Researcher: The target is a putative snRNP Sm-like protein from Thermoprotei: MSEMSKCLATLGATLQDSIGKRVLVKLRDGHEIRGVLKSFDQHVNLLLEDAEEVIDNNVLKRGTMIVRGENVLFISPT

The starting binder is: SRQEALGKFPSFMAELRAALKGSKDRLRMMTMLYRVFKALMRDPQEAYRLVRELLEDVAARKGEGSEAYKVVKRAYDAVKAVAQ

Predicted starting complex, target first:
Amino acid sequence: MSEMSKCLATLGATLQDSIGKRVLVKLRDGHEIRGVLKSFDQHVNLLLEDAEEVIDNNVLKRGTMIVRGENVLFISPT
Amino acid sequence: SRQEALGKFPSFMAELRAALKGSKDRLRMMTMLYRVFKALMRDPQEAYRLVRELLEDVAARKGEGSEAYKVVKRAYDAVKAVAQ
Repeated sequence: MSEMSKCLATLGATLQDSIGKRVLVKLRDGHEIRGVLKSFDQHVNLLLEDAEEVIDNNVLKRGTMIVRGENVLFISPT
Repeated sequence: SRQEALGKFPSFMAELRAALKGSKDRLRMMTMLYRVFKALMRDPQEAYRLVRELLEDVAARKGEGSEAYKVVKRAYDAVKAVAQ
């Protein structure tokens, strides 16, 4: 297996425990999105349901959305 | 070399995952280390910035004596050598 495949498998094993649970996703630009993690792919693109983004003092409901992995800084349980 | 540093990341990932068994920070720190790996492929300066941030986070949350810190410090050293 390539280095990429091995690193992704290790992250995926860790991330799998969060499927079906609400997570906080910190974006590289400093914004945060919270939602139920439904799936992820090899690029760490995330399918979130019931997603909410906090902008200033407002919560924006996003419903079902894809977060592009290139924008993800980290993922954390809530 | 960049390829040598990249080749170490599977071990860094596995060791960090083990060091953070049971920790609420496990997913967070694992995600950050993976981002360092991905950045190192195309942008060593970004990888260096990210790994420094990760090392500081692990120091604050787990302490500089922790196994997690030791693993991330090795990743930091490997990335720093490439980013020069």

Modeller: All structures and binding outcomes here are computed, not measured.

Researcher: Would you keep or drop a mutant with L27->F and E46->I?

Modeller: Drop it; predicted binding suffers badly. On binder helix 2, F27 reaches target V44 but gives up T14 and P77, while binder T31 and M32 leave target F74. The ring may fit poorly, though position 46, which also changes, loses its faint contact too.

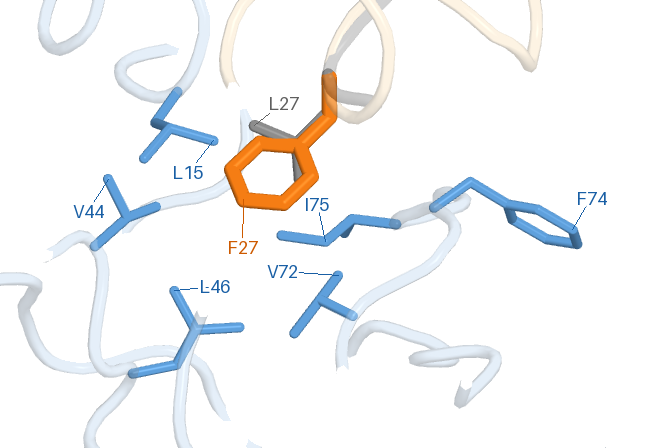
L27->F near target L15, V44 and I75, with the old binder overlaid on the new pose (old side chain gray, new orange, target residues blue). In every panel, a dashed line is a polar contact in that particular model; only those that persist from model to model count as bonds in the text.

Researcher: How do R28->W and E46->Y alter recognition?

Modeller: Predicted recognition worsens. Binder W28 keeps the backbone hydrogen bond to target I75 and adds S76, while Y46 finds no steady partner. The contacts don't explain the decline.

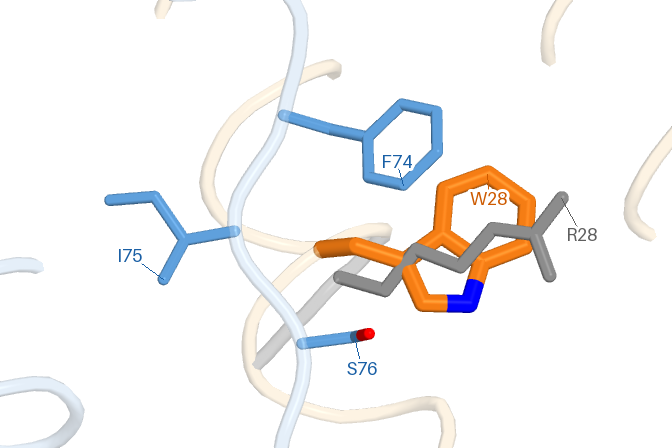
R28->W beside target F74, I75 and S76.

Researcher: If we make G7->E and Y34->F, do we lose affinity?

Modeller: No, we're predicted to gain it, and this becomes the current lead. Without the hydroxyl, binder F34 adds target M4 to C7, L8 and L11, plausibly suiting that greasy patch. E7, on helix 1, sits near the like-charged target E3. Neither mutation can take sole credit.

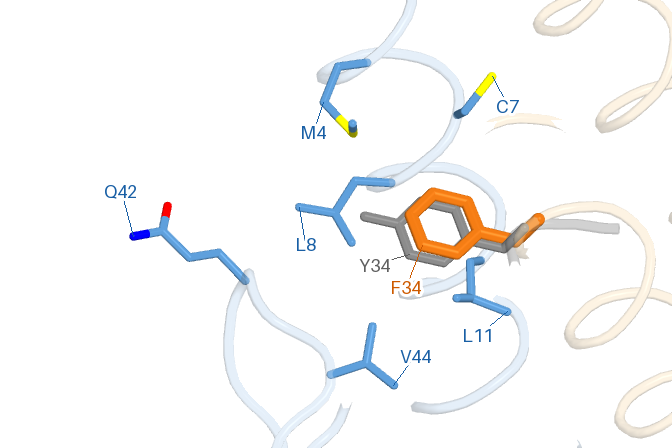
Y34->F among target M4, C7, L8 and L11.

Researcher: Would swapping the current lead for the R26->I mutant improve our hit?

Modeller: No, it's a predicted setback. Both side chains rest against target T14, so the contacts leave this unexplained.

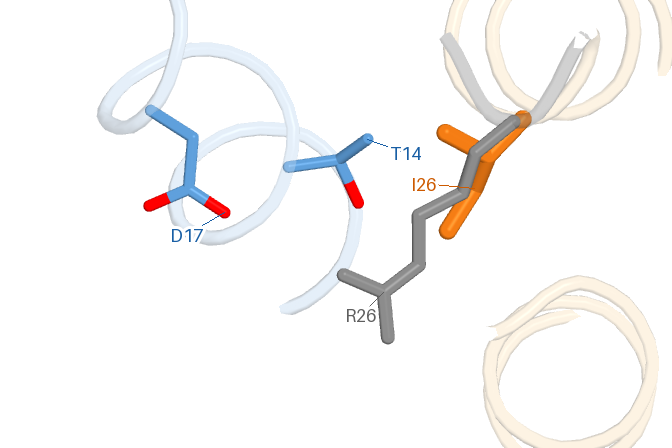
R26->I near target T14 and D17.

Researcher: Are R26->T and M30->I likely to make the binder stickier?

Modeller: Yes, it's predicted to be stickier, so both carry forward. Binder T26 only grazes target T14, but I30 contacts both T14 and L11, and binder L27 gains target S76 and P77. Helix 2 may sit more snugly, through either mutation.

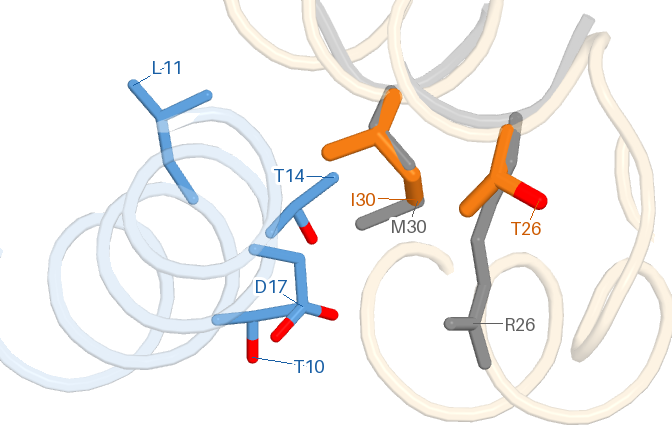
M30->I and R26->T near target L11 and T14.

Researcher: Is T31->W an improvement or a regression?

Modeller: A predicted improvement, and it joins the current lead. Threonine touches target F74 and I75. Tryptophan also reaches L11, L15, V44, L46, G69 and V72, and its hydrogen bond goes to the backbone of V72 instead of I75. The large ring apparently fills a hydrophobic pocket between the target's helix and strands.

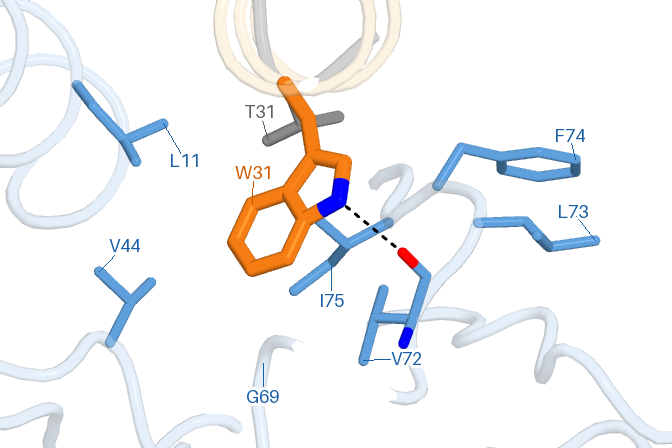
T31->W among target L11, V44, V72, F74 and I75.

Researcher: Would you keep E7->D with R28->K?

Modeller: Predicted binding hardly shifts, so the current lead stays. Binder D7 remains near the negative target E3. K28 loses target S76 but retains the bond to I75, which runs between backbones and needs no particular side chain.

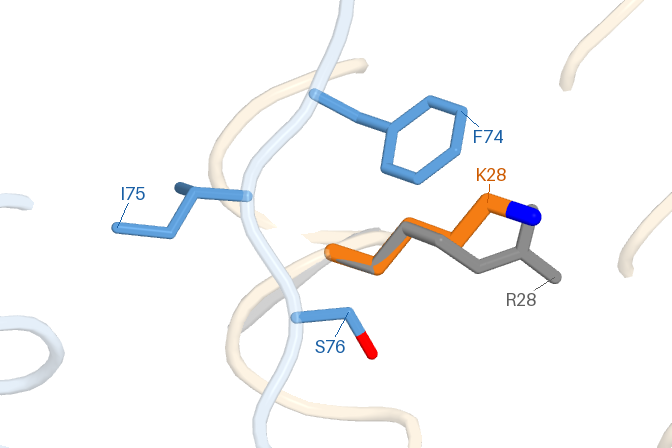
R28->K beside target F74, I75 and S76.

Researcher: What do L27->G and F34->Y do to recognition?

Modeller: In the prediction, it worsens sharply. Binder L27 lies against target T14, L15, I75 and P77, whereas glycine merely brushes T14 and I75. Y34 also loses target M4. Glycine probably leaves a hollow and may loosen the helix, though this pair doesn't isolate it.

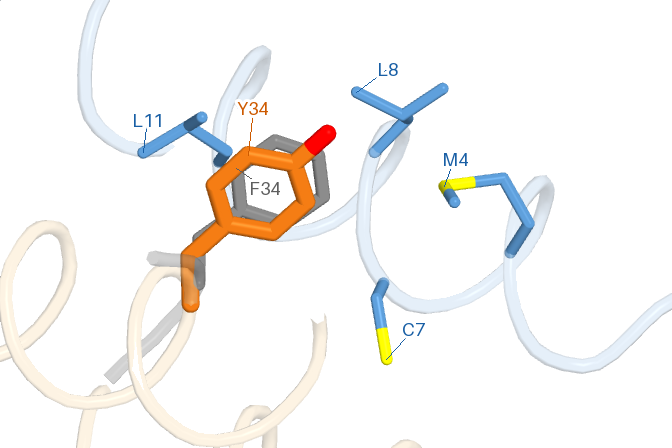
F34->Y by target M4, C7, L8 and L11.

Researcher: Do we lose affinity with F34->Y and K38->R?

Modeller: No, predicted affinity holds, and the current lead stands. Here Y34 keeps phenylalanine's partners, and binder R38 leans more firmly on target M4. Tyrosine looks tolerable, which points to L27->G as the previous mutant's main problem.

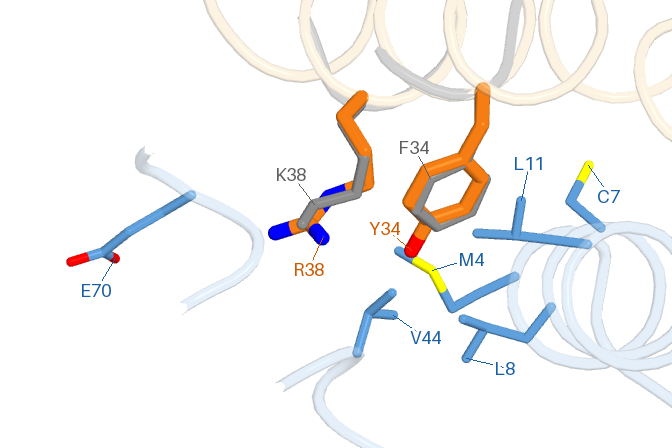
F34->Y and K38->R near target M4, C7, L8 and L11.

Researcher: Would switching to M13->Q and R17->N improve our hit?

Modeller: No, the model predicts a setback. On helix 1, Q13 keeps target C7 and T10 and adds a hydrogen bond to C7's backbone. N17 loses arginine's contacts with target T10 and A13, its hydrogen bond to T14 and its salt bridge with D17. Asparagine may be too short.

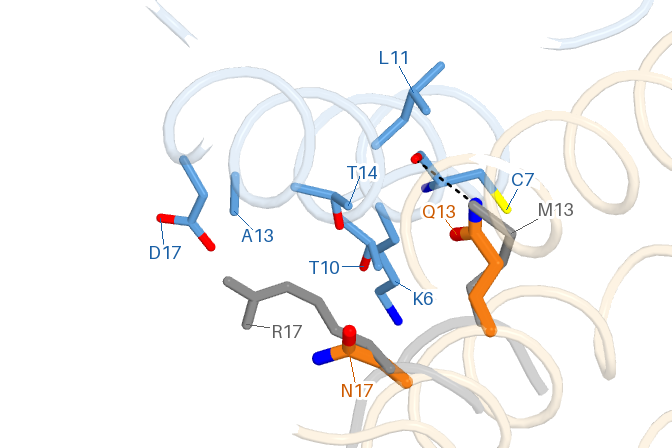
M13->Q and R17->N along target C7, T10, T14 and D17.

Researcher: Should E7->G with W31->T be stickier?

Modeller: No, it's expected to be less sticky. Binder G7 scarcely meets target E3, and T31 retreats to target F74 and I75. The vacated pocket is the likely cause, given what tryptophan achieves alone.

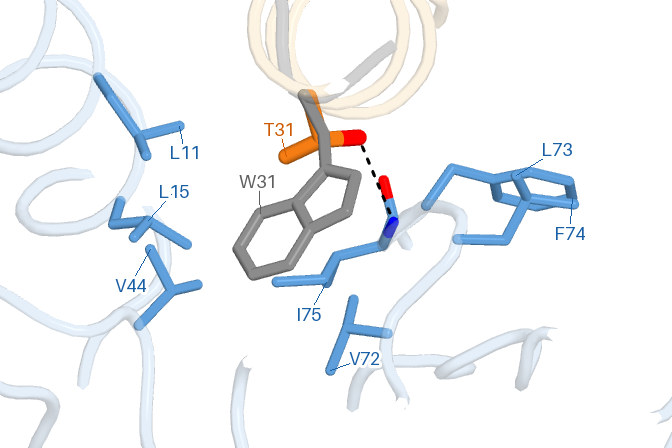
W31->T among target L11, L15, V44, F74 and I75.

Researcher: Is A14->V with I30->M a step forward or back?

Modeller: Neither; it's predicted to be on par, so we don't adopt it. Binder position 14 skims target T10 either way. M30 loses target L11, but binder M13 picks it up, perhaps compensating.

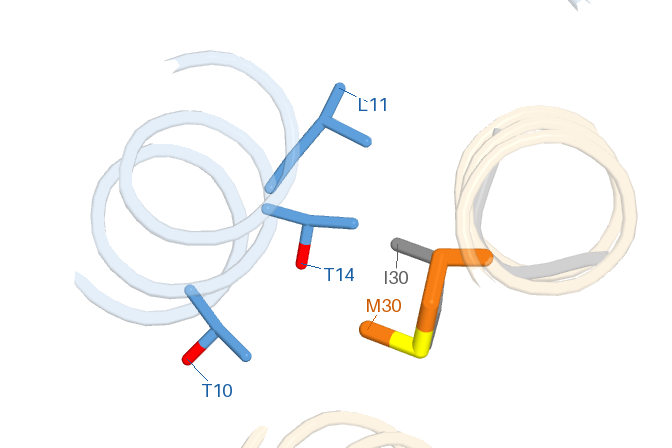
I30->M near target T10, L11 and T14.

Researcher: Keep or drop F34->M?

Modeller: Either way; computed binding is about level, so F34 stays. Methionine holds target C7 and L8 while releasing M4 and L11. A ring seems optional here.

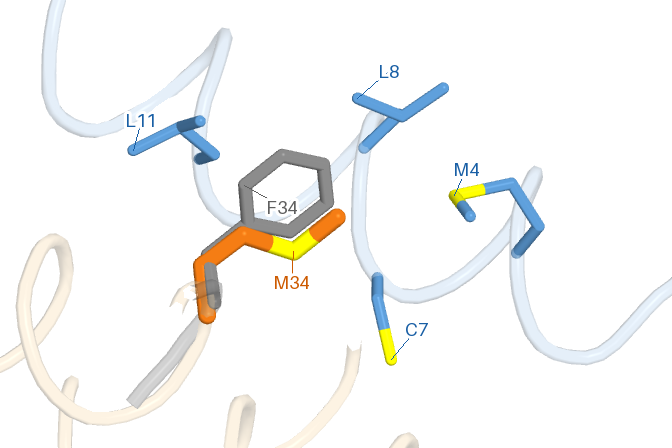
F34->M by target M4, C7, L8 and L11.

Researcher: How does recognition change with P10->R and R17->N?

Modeller: It's predicted to get much worse. On helix 1, proline nestles against target E3, K6 and C7; arginine retains only K6, itself positively charged. N17 again forfeits the links to target T14 and D17. Both losses may contribute.

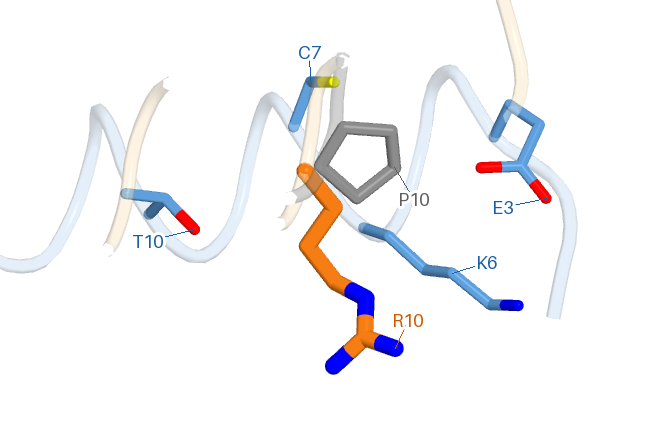
P10->R near target E3, K6 and C7.

Researcher: Does I30->A cost affinity?

Modeller: No, modelled affinity is about the same, leaving the current lead in place. Alanine hardly reaches target L11 and T14, and binder M13 again takes up L11. Isoleucine's bulk appears dispensable in this design.

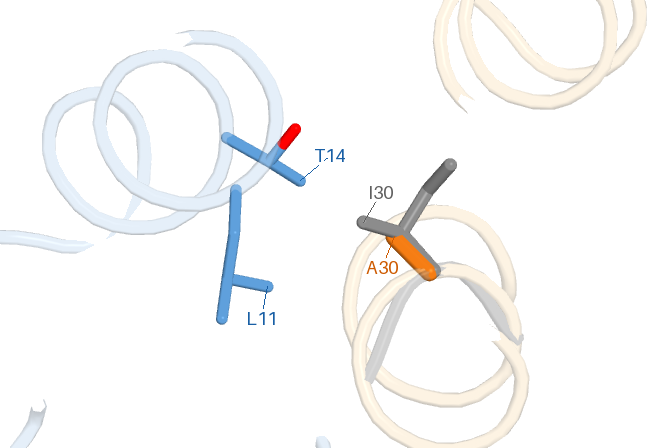
I30->A near target L11 and T14.

Researcher: Would the mutant with R28->V and F37->D be a better hit?

Modeller: No, it's a lateral change in the prediction, so neither carries forward. Binder V28 preserves arginine's contacts, including the backbone bond. D37 abandons target M4 and C7 and puts a negative charge near target E3. The contacts don't show why that is tolerated.

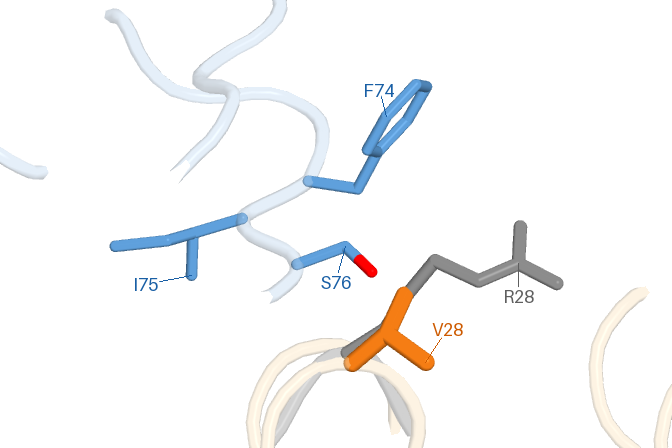
R28->V beside target F74, I75 and S76.

Researcher: Are F9->M and R17->Q likely to add stickiness?

Modeller: No, it's predicted to be unchanged. Binder position 9 stays marginal to target C7. Q17 loses the salt bridge but hydrogen-bonds to target T14 and the backbone of T10. Glutamine is longer than asparagine, so reach may matter more than charge.

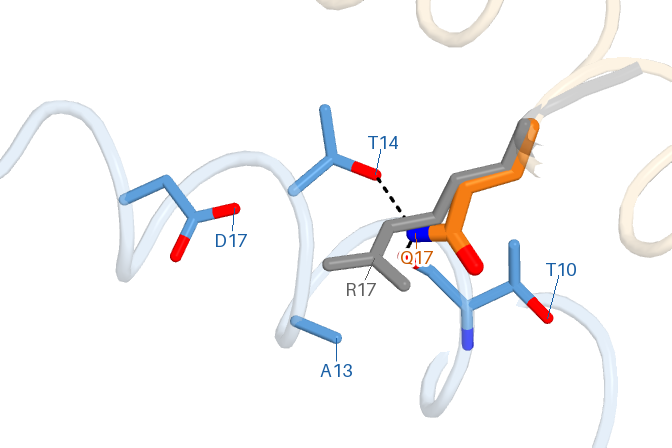
R17->Q near target T10, T14 and D17.

Researcher: Which design comes out best?

Modeller: The current lead, with G7->E, R26->T, M30->I, T31->W and Y34->F. It's predicted to bind far better than the start, with a confidently modelled interface: SRQEALEKFPSFMAELRAALKGSKDTLRMIWMLFRVFKALMRDPQEAYRLVRELLEDVAARKGEGSEAYKVVKRAYDAVKAVAQ

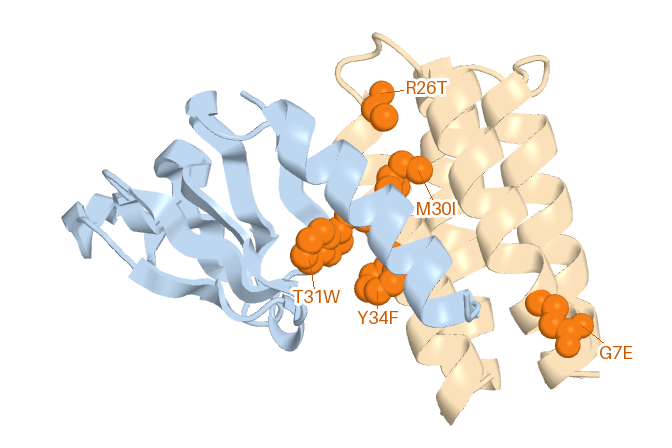
The final complex, target pale blue and binder pale orange, with side chains that differ from the start as orange spheres.

Researcher: What does this target want from a binder?

Modeller: The predictions favor a hydrophobic core on helix 2. The clearest preference is tryptophan at binder position 31, filling the pocket around target L11, V44 and V72. They also favor leucine at 27 against target L15 and I75, and phenylalanine, tyrosine or methionine at 34 against target C7 and L8.

On helix 1, they support keeping P10 and a long polar residue at 17 that can hydrogen-bond to target T14. Binder position 28 bonds through its backbone and accepts arginine, lysine or valine, while position 30 tolerates different sizes.

They argue against threonine at 31 and isoleucine at 26. Phenylalanine or glycine at 27, arginine at 10, asparagine at 17 and tryptophan at 28 also look worth avoiding, although each appears only alongside another mutation.